# Designing a minibinder against glutathione S-transferase

Target, glutathione S-transferase: MKLIGAITSPYVRKVRVVMAEKKLDYHFIQEDVWSADTQITTSNPLGKVPCLVMEGGEAVFDSRVIVEYLDTLSPVGKLIPSQGRERAEVKTWEALADGLLDAAILARLESTWAGRTDQQRCTAWIDRQIGKIEASLKSMSQGLGDKPFCSGIHISLSDVAVGCALGYLDFRFPVIDWRTPYPNLARLAEKLNQRPSFVDTKPD

Starting binder: GLTEEEKEKAEVEIFKKQYFVAAKAGNKEESHAVQRAWYKFVKEMAIKQGRPLHAVILDVLKQSDEILKKLKQ

A model of the two together, with the target as the first chain:
Amino acid sequence: MKLIGAITSPYVRKVRVVMAEKKLDYHFIQEDVWSADTQITTSNPLGKVPCLVMEGGEAVFDSRVIVEYLDTLSPVGKLIPSQGRERAEVKTWEALADGLLDAAILARLESTWAGRTDQQRCTAWIDRQIGKIEASLKSMSQGLGDKPFCSGIHISLSDVAVGCALGYLDFRFPVIDWRTPYPNLARLAEKLNQRPSFVDTKPD
Amino acid sequence: GLTEEEKEKAEVEIFKKQYFVAAKAGNKEESHAVQRAWYKFVKEMAIKQGRPLHAVILDVLKQSDEILKKLKQ
């Protein structure tokens, strides 16, 4: 299997963490989707990473579909419950974490994309995105409570997704102190960041 | 001399450098302390300017290398 990605993408990191937790082998292919020379659209018409390419050439995207598929490939480190409300809960945690990341990326692109002048930037839109980041952090903290992991006593895809989202905030939004208001999230992130899967995939 | 705005942008870049130096060294206590002090500075800056915190965070995200080049002269 080949994983087309970027080391700085938190969605790519989520896939890489799942690969490591499940002890799956893959070849990582670095792709700059902003380059004029990018080949990403030959595998994903949306021009996005991550994109998983199978031995037969089949492409799977986005990160949510990829991690669901990867979890079926090994019983080691089952990350997604098979059915019912428990599965919906884990998938909703992933949606919350990915939604935080979507908002963060929209805010960052509106602020930094070379295709906009200062007059073309919409401050109200950016405020809306930053507000979503803050609301998501609050919801994550409330949902975690005093549990050791997001969905109970065992690590799941919920924790992988949340850990990647919090790591991205430290990487691209270091001005935001999320630890002081949400000490339970800080404890979770500390525990996740000690795992080899998170250590080996830290963005830099 | 630097304007007040340029001094504030320079201070933001100092926090940013301090954070990444500490984070790269694996000194998480220091990196978190810098992050906390940085966020406090930005909140105080928003109050002084009479601007929403989110707008000031936007300015931090847009900050360029041009002010740092001036400070190195």

Every structure and outcome here is a computed prediction, with no binding measured.

## Binder positions around target F173 and V175

How does the binder candidate A23T+V42T compare with the starting design? It is predicted to bind more tightly and becomes the reference, the best design so far, on which further replacements are made.

In binder helix 1, A23 only grazes target K202, and T23 has no lasting contact. In helix 2, T42 rests against target V175 as V42 does, adding a hydroxyl to a similarly branched side chain. These contacts do not explain the gain, and neither replacement can be credited alone.

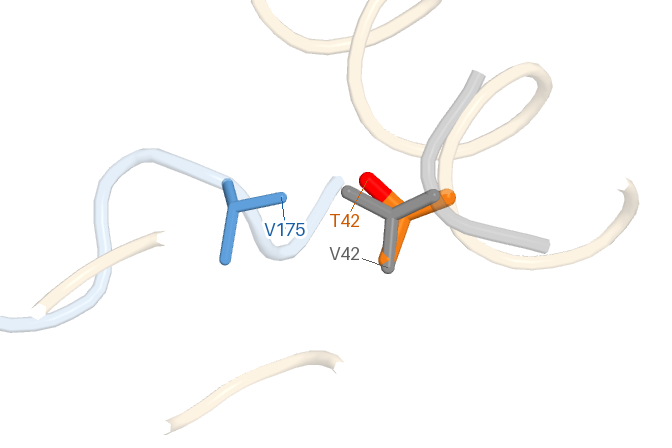
V42T beside target V175, with the old side chain in grey, the new one in orange and the target's residues in blue. Dashes in these pictures mark polar contacts in a single prediction; the text counts only contacts that most of the models share.

Is complex formation favoured or disfavoured by L61G+K70F? It is strongly disfavoured in the prediction, and the reference stays.

In binder helix 3, L61 lies against target F173 and V175, while K70 has no regular partner. The candidate cannot be placed reliably on the target. Glycine removes a hydrophobic side chain from the interface, a plausible cause, although K70F may contribute.

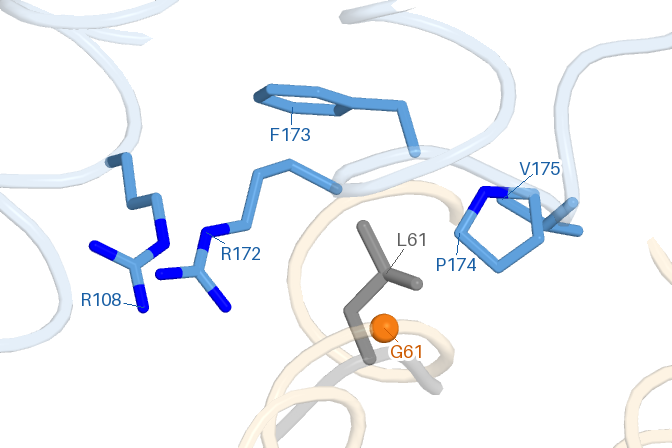
L61G, with target R108 and R172 to V175.

How should L61E+K70L be ranked against the reference? Far below it in predicted binding, so neither replacement is kept.

Again no dependable binding arrangement emerges. Glutamate would bring a charge to the nonpolar target residues F173 and V175, which is probably costly, but its effect cannot be separated from that of K70L.

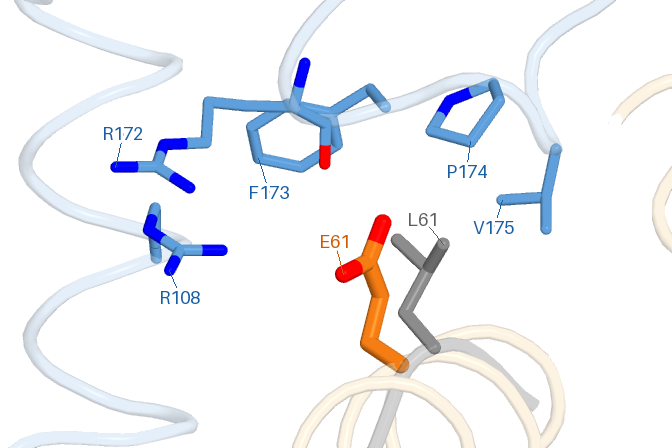
L61E, with target R108 and R172 to V175.

Will Y39L let the binder engage the target more strongly? No, it is expected to engage far less strongly, and Y39 stays.

From binder helix 2, Y39 lies along target loop residues V175, I176 and D177. With leucine, the binder's placement becomes uncertain. Hydrophobicity alone seems insufficient here, perhaps because leucine lacks the reach and flat face of tyrosine.

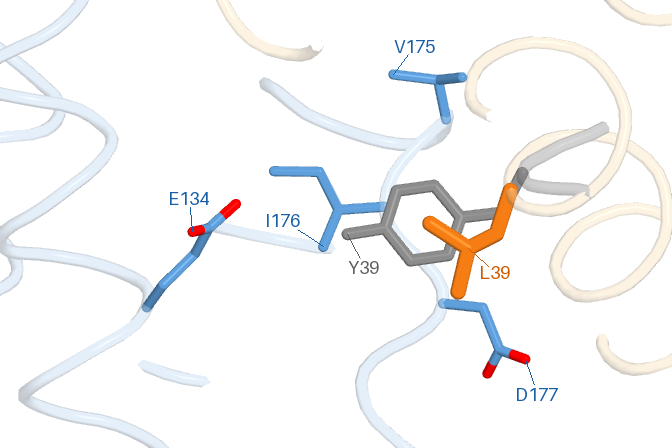
Y39L laid onto the reference pose, with target E134 and V175 to D177.

How does the I57W candidate bind compared with the reference? It is modelled as binding more weakly and is set aside.

I57, in binder helix 3, only brushes target I130 and V175. Tryptophan presses against both and reaches target I176, but binder Y39 loses its own contact with I176. The large ring may be gaining its contacts at a neighbour's expense.

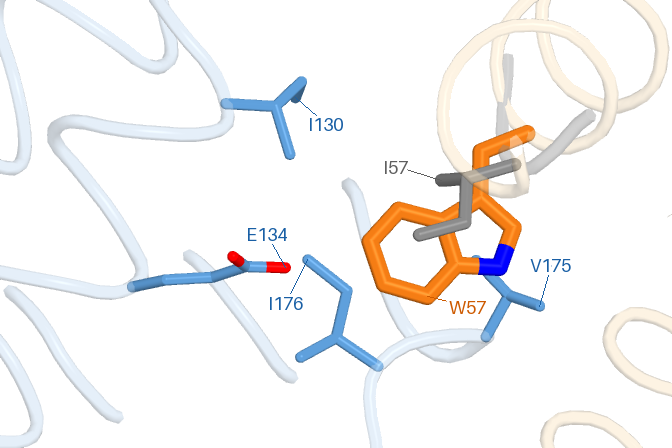
I57W, with target I130, E134, V175 and I176.

## The faces of binder helices 2 and 3

Does H54N+L61Y favour or disfavour complex formation? It is predicted to disfavour it, and the reference is unchanged.

H54, in binder helix 3, sits against target D127 and I130 and hydrogen-bonds to E134. Asparagine keeps that packing but bonds to D127 instead. At binder position 61, tyrosine leaves target F173 and V175 for R108 and S111, hydrogen-bonding to R108. The new bonds may not repay the lost interactions, though either replacement could be responsible.

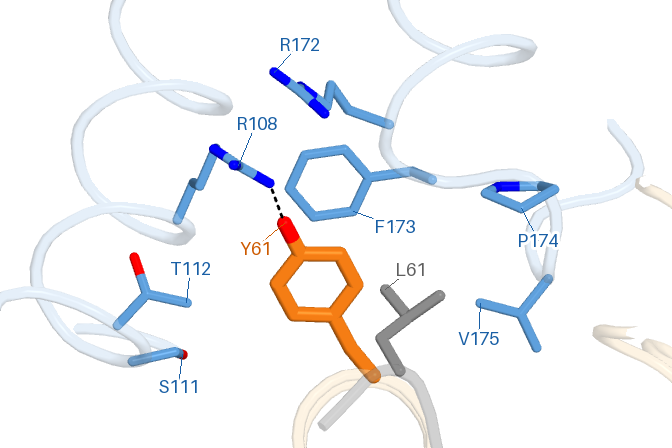
L61Y, with target R108, S111, T112 and R172 to V175.

Where does W38Y rank against the reference? Its computed binding falls far below, so W38 is retained.

W38, in binder helix 2, covers target P174 and V175, whereas the tyrosine candidate finds no convincing fit. The broad indole probably offers these nonpolar residues a surface that a smaller ring cannot match.

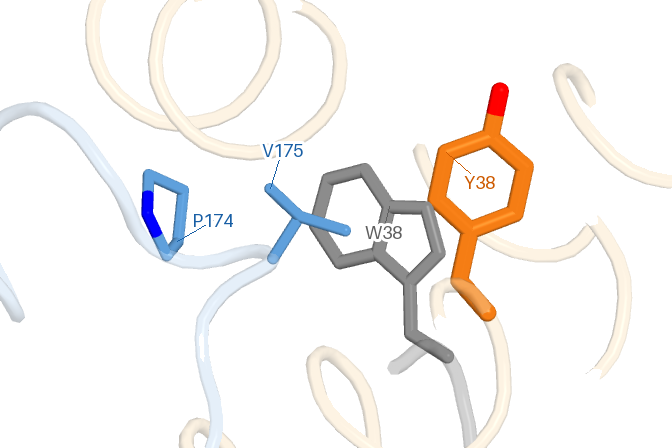
W38Y laid onto the reference pose, with target P174 and V175.

Will Y39M give the binder a stronger hold on the target? No, the predicted hold is far weaker, and the replacement is dropped.

Methionine is long and flexible, yet no trustworthy complex results when it replaces the tyrosine lying along target V175, I176 and D177. Together with Y39L, this suggests that the site prefers a rigid ring, its hydroxyl, or both.

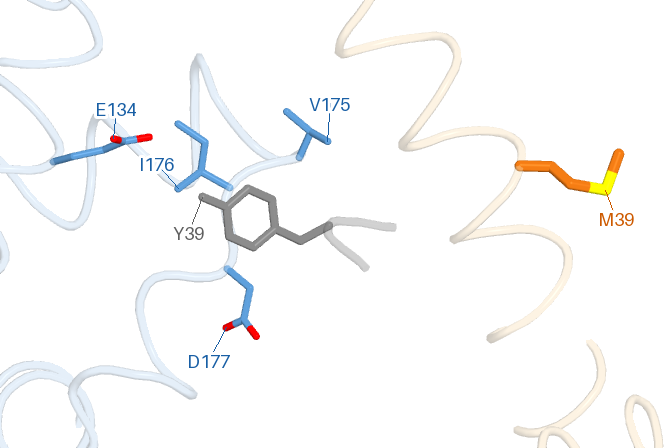
Y39M laid onto the reference pose, with target E134 and V175 to D177.

How does L61F bind relative to the reference? Far more weakly, by prediction, so L61 remains.

Leucine fits against target F173 and V175, but phenylalanine leaves the binding arrangement unresolved despite also being hydrophobic. This candidate isolates position 61 and suggests that leucine's shape matters. The contacts do not explain why the candidate with tyrosine there, alongside H54N, suffers less.

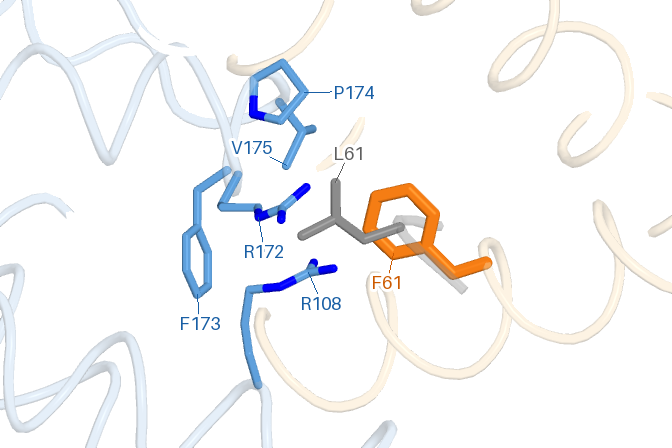
L61F laid onto the reference pose, with target R108 and R172 to V175.

Is the complex favoured or disfavoured by I57F? It is computed to be heavily disfavoured, and I57 stays.

Isoleucine's light touch on target I130 and V175 gives way to a complex with no reliable geometry. Both aromatic replacements lose ground, so this position may accommodate rings poorly. Size alone is no explanation, because the larger tryptophan does less harm.

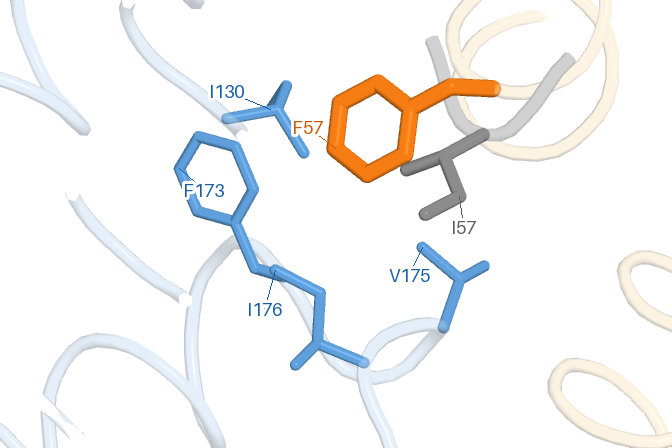
I57F, with target I130, F173, V175 and I176.

How should Q35M+K72S be ranked against the reference? Far below it in modelled binding, and neither replacement is carried forward.

Q35, in binder helix 2, hydrogen-bonds to target D170, R179 and the backbone of P174. K72, in helix 3, merely skims target T8 and R172. The candidate has no well-defined position on the target. Methionine cannot reproduce the amide's hydrogen bonds, making Q35M the likelier cause, although it is not tested alone.

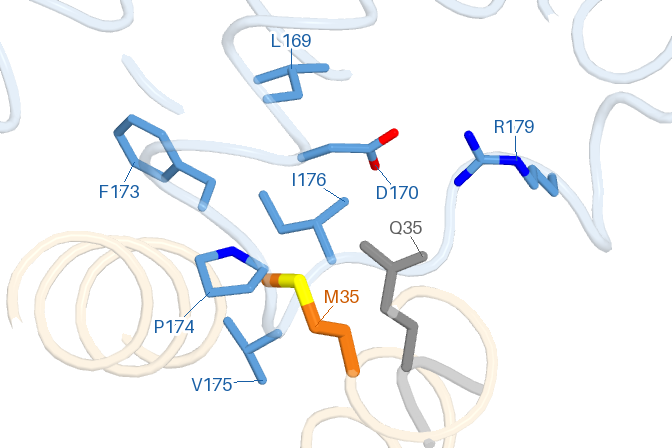
Q35M laid onto the reference pose, with target residues including D170, P174 and R179.

## Binder helix 3 and the target surface from R108 to R121

Will D65E let the binder engage the target more strongly? Yes, far more strongly in the prediction, and this candidate becomes the reference.

D65, in binder helix 3, makes no sustained contact. Glutamate forms salt bridges with target R108 and R172 and rests against T112, so its extra methylene apparently brings the same charge within reach of the arginines. Along the helix, binder H54 gains a hydrogen bond to target D127, binder L58 meets target S111, and binder K62 forms a salt bridge with target D118.

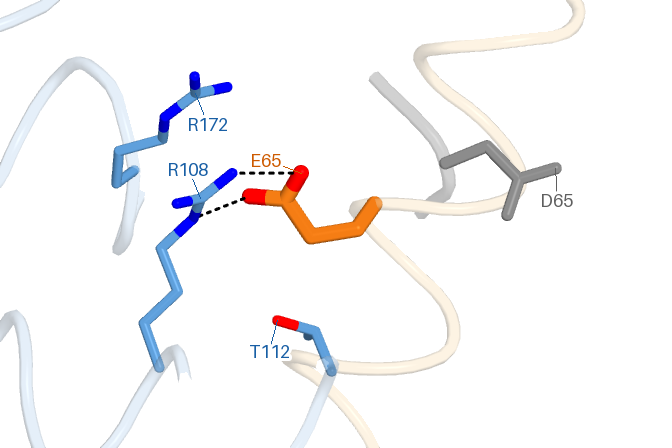
D65E, with the previous binder laid onto the new pose beside target R108, T112 and R172.

How does the K62R candidate bind compared with this reference? It is expected to bind more weakly, so K62 is kept.

Lysine pairs with target D118, although it lies near the positive charge of target R121. Arginine contacts target S111 and loses the salt bridge while staying near R121. It seems to keep the repulsion without the compensating attraction.

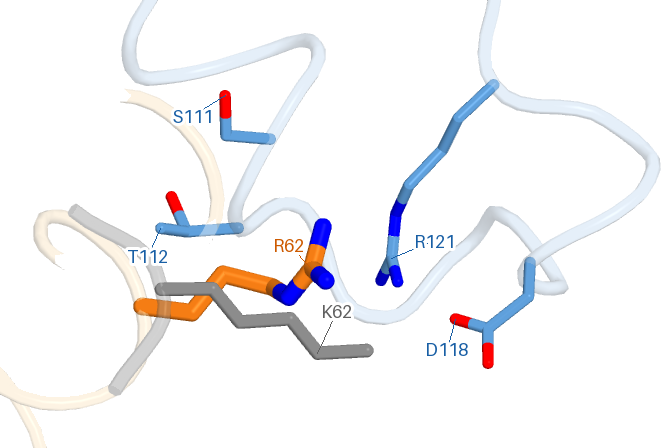
K62R, with target S111, T112, D118 and R121.

## Binder helices 1 and 2 beside target P174 to D177

Is complex formation favoured or disfavoured by Y39S? It is predicted to be greatly disfavoured, and the reference stands.

Serine still touches target D177 but loses V175 and I176. Binder Q35 gains packing against target P174, while binder H54 loses its hydrogen bond to target E134 and binder E65 its contact with target T112. As with leucine and methionine, the missing tyrosine ring is a likely cause, and it may help seat the rest of the interface.

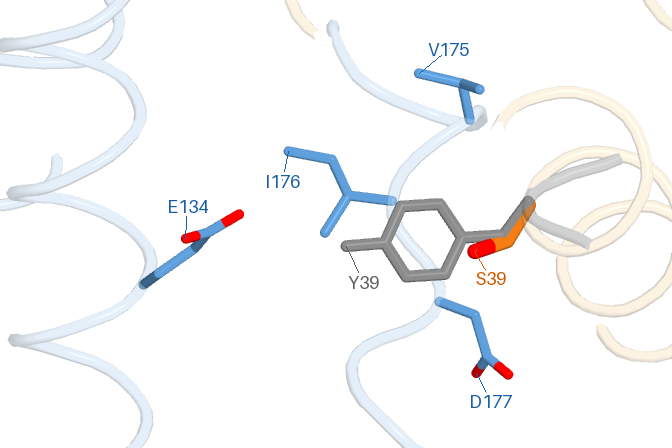
Y39S, with target E134 and V175 to D177.

Where should K16M be ranked against the reference? Above it in predicted binding, so the replacement is adopted.

In binder helix 1, lysine and methionine alike make only glancing contact with target P174. Elsewhere, binder E65 loses its salt bridge with target R172. Removing a charge near the proline might help, but the contacts do not account for the gain.

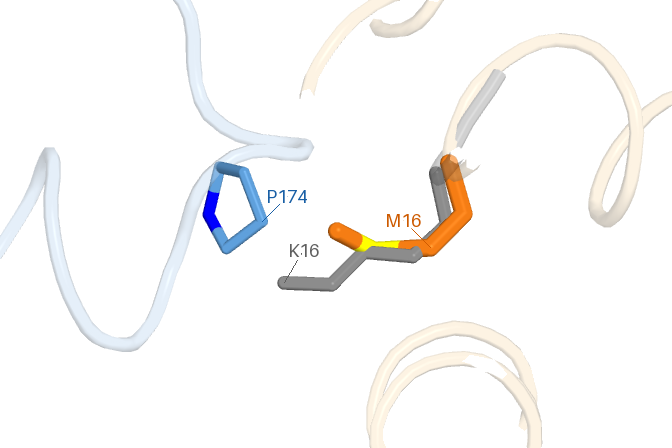
K16M beside target P174.

## The whole interface

The best design overall carries K16M+A23T+V42T+D65E. It is predicted to bind far better than the starting design, and its interface is modelled with confidence.

Final binder: GLTEEEKEKAEVEIFMKQYFVATKAGNKEESHAVQRAWYKFTKEMAIKQGRPLHAVILDVLKQSEEILKKLKQ

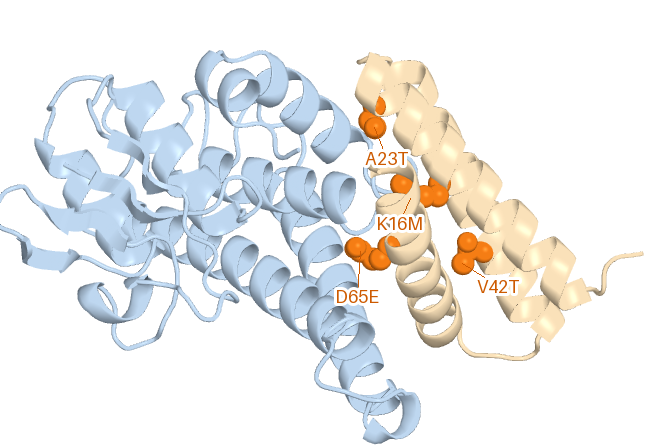
The final complex, with the target in pale blue, the binder in pale orange and the side chains of K16M+A23T+V42T+D65E as orange spheres.

The predictions favour a binder that covers the target's F173 to D177 loop with closely fitted side chains: tryptophan at 38, tyrosine at 39 and leucine at 61, with isoleucine nearby at 57. Binder Y19, T42 and V60 also touch this loop, while L58 meets target I126 and I130.

Around that patch, they favour polar groups with suitable reach. Binder Q35 hydrogen-bonds to target D170, R179 and the P174 backbone, and binder H54 to target D127 and E134. Binder K62 pairs with target D118, and binder E65, the largest predicted gain, with target R108. Methionine at 16 and the threonines at 23 and 42, taken together, are also favoured, for unclear reasons.

The predictions argue against a smaller ring at binder position 38, nonaromatic residues at 39, aromatic rings at 57 or 61, arginine at 62 and the shorter aspartate at 65. Glycine or glutamate at 61, methionine at 35 and asparagine at 54 also warrant caution, though each is tested only alongside another replacement.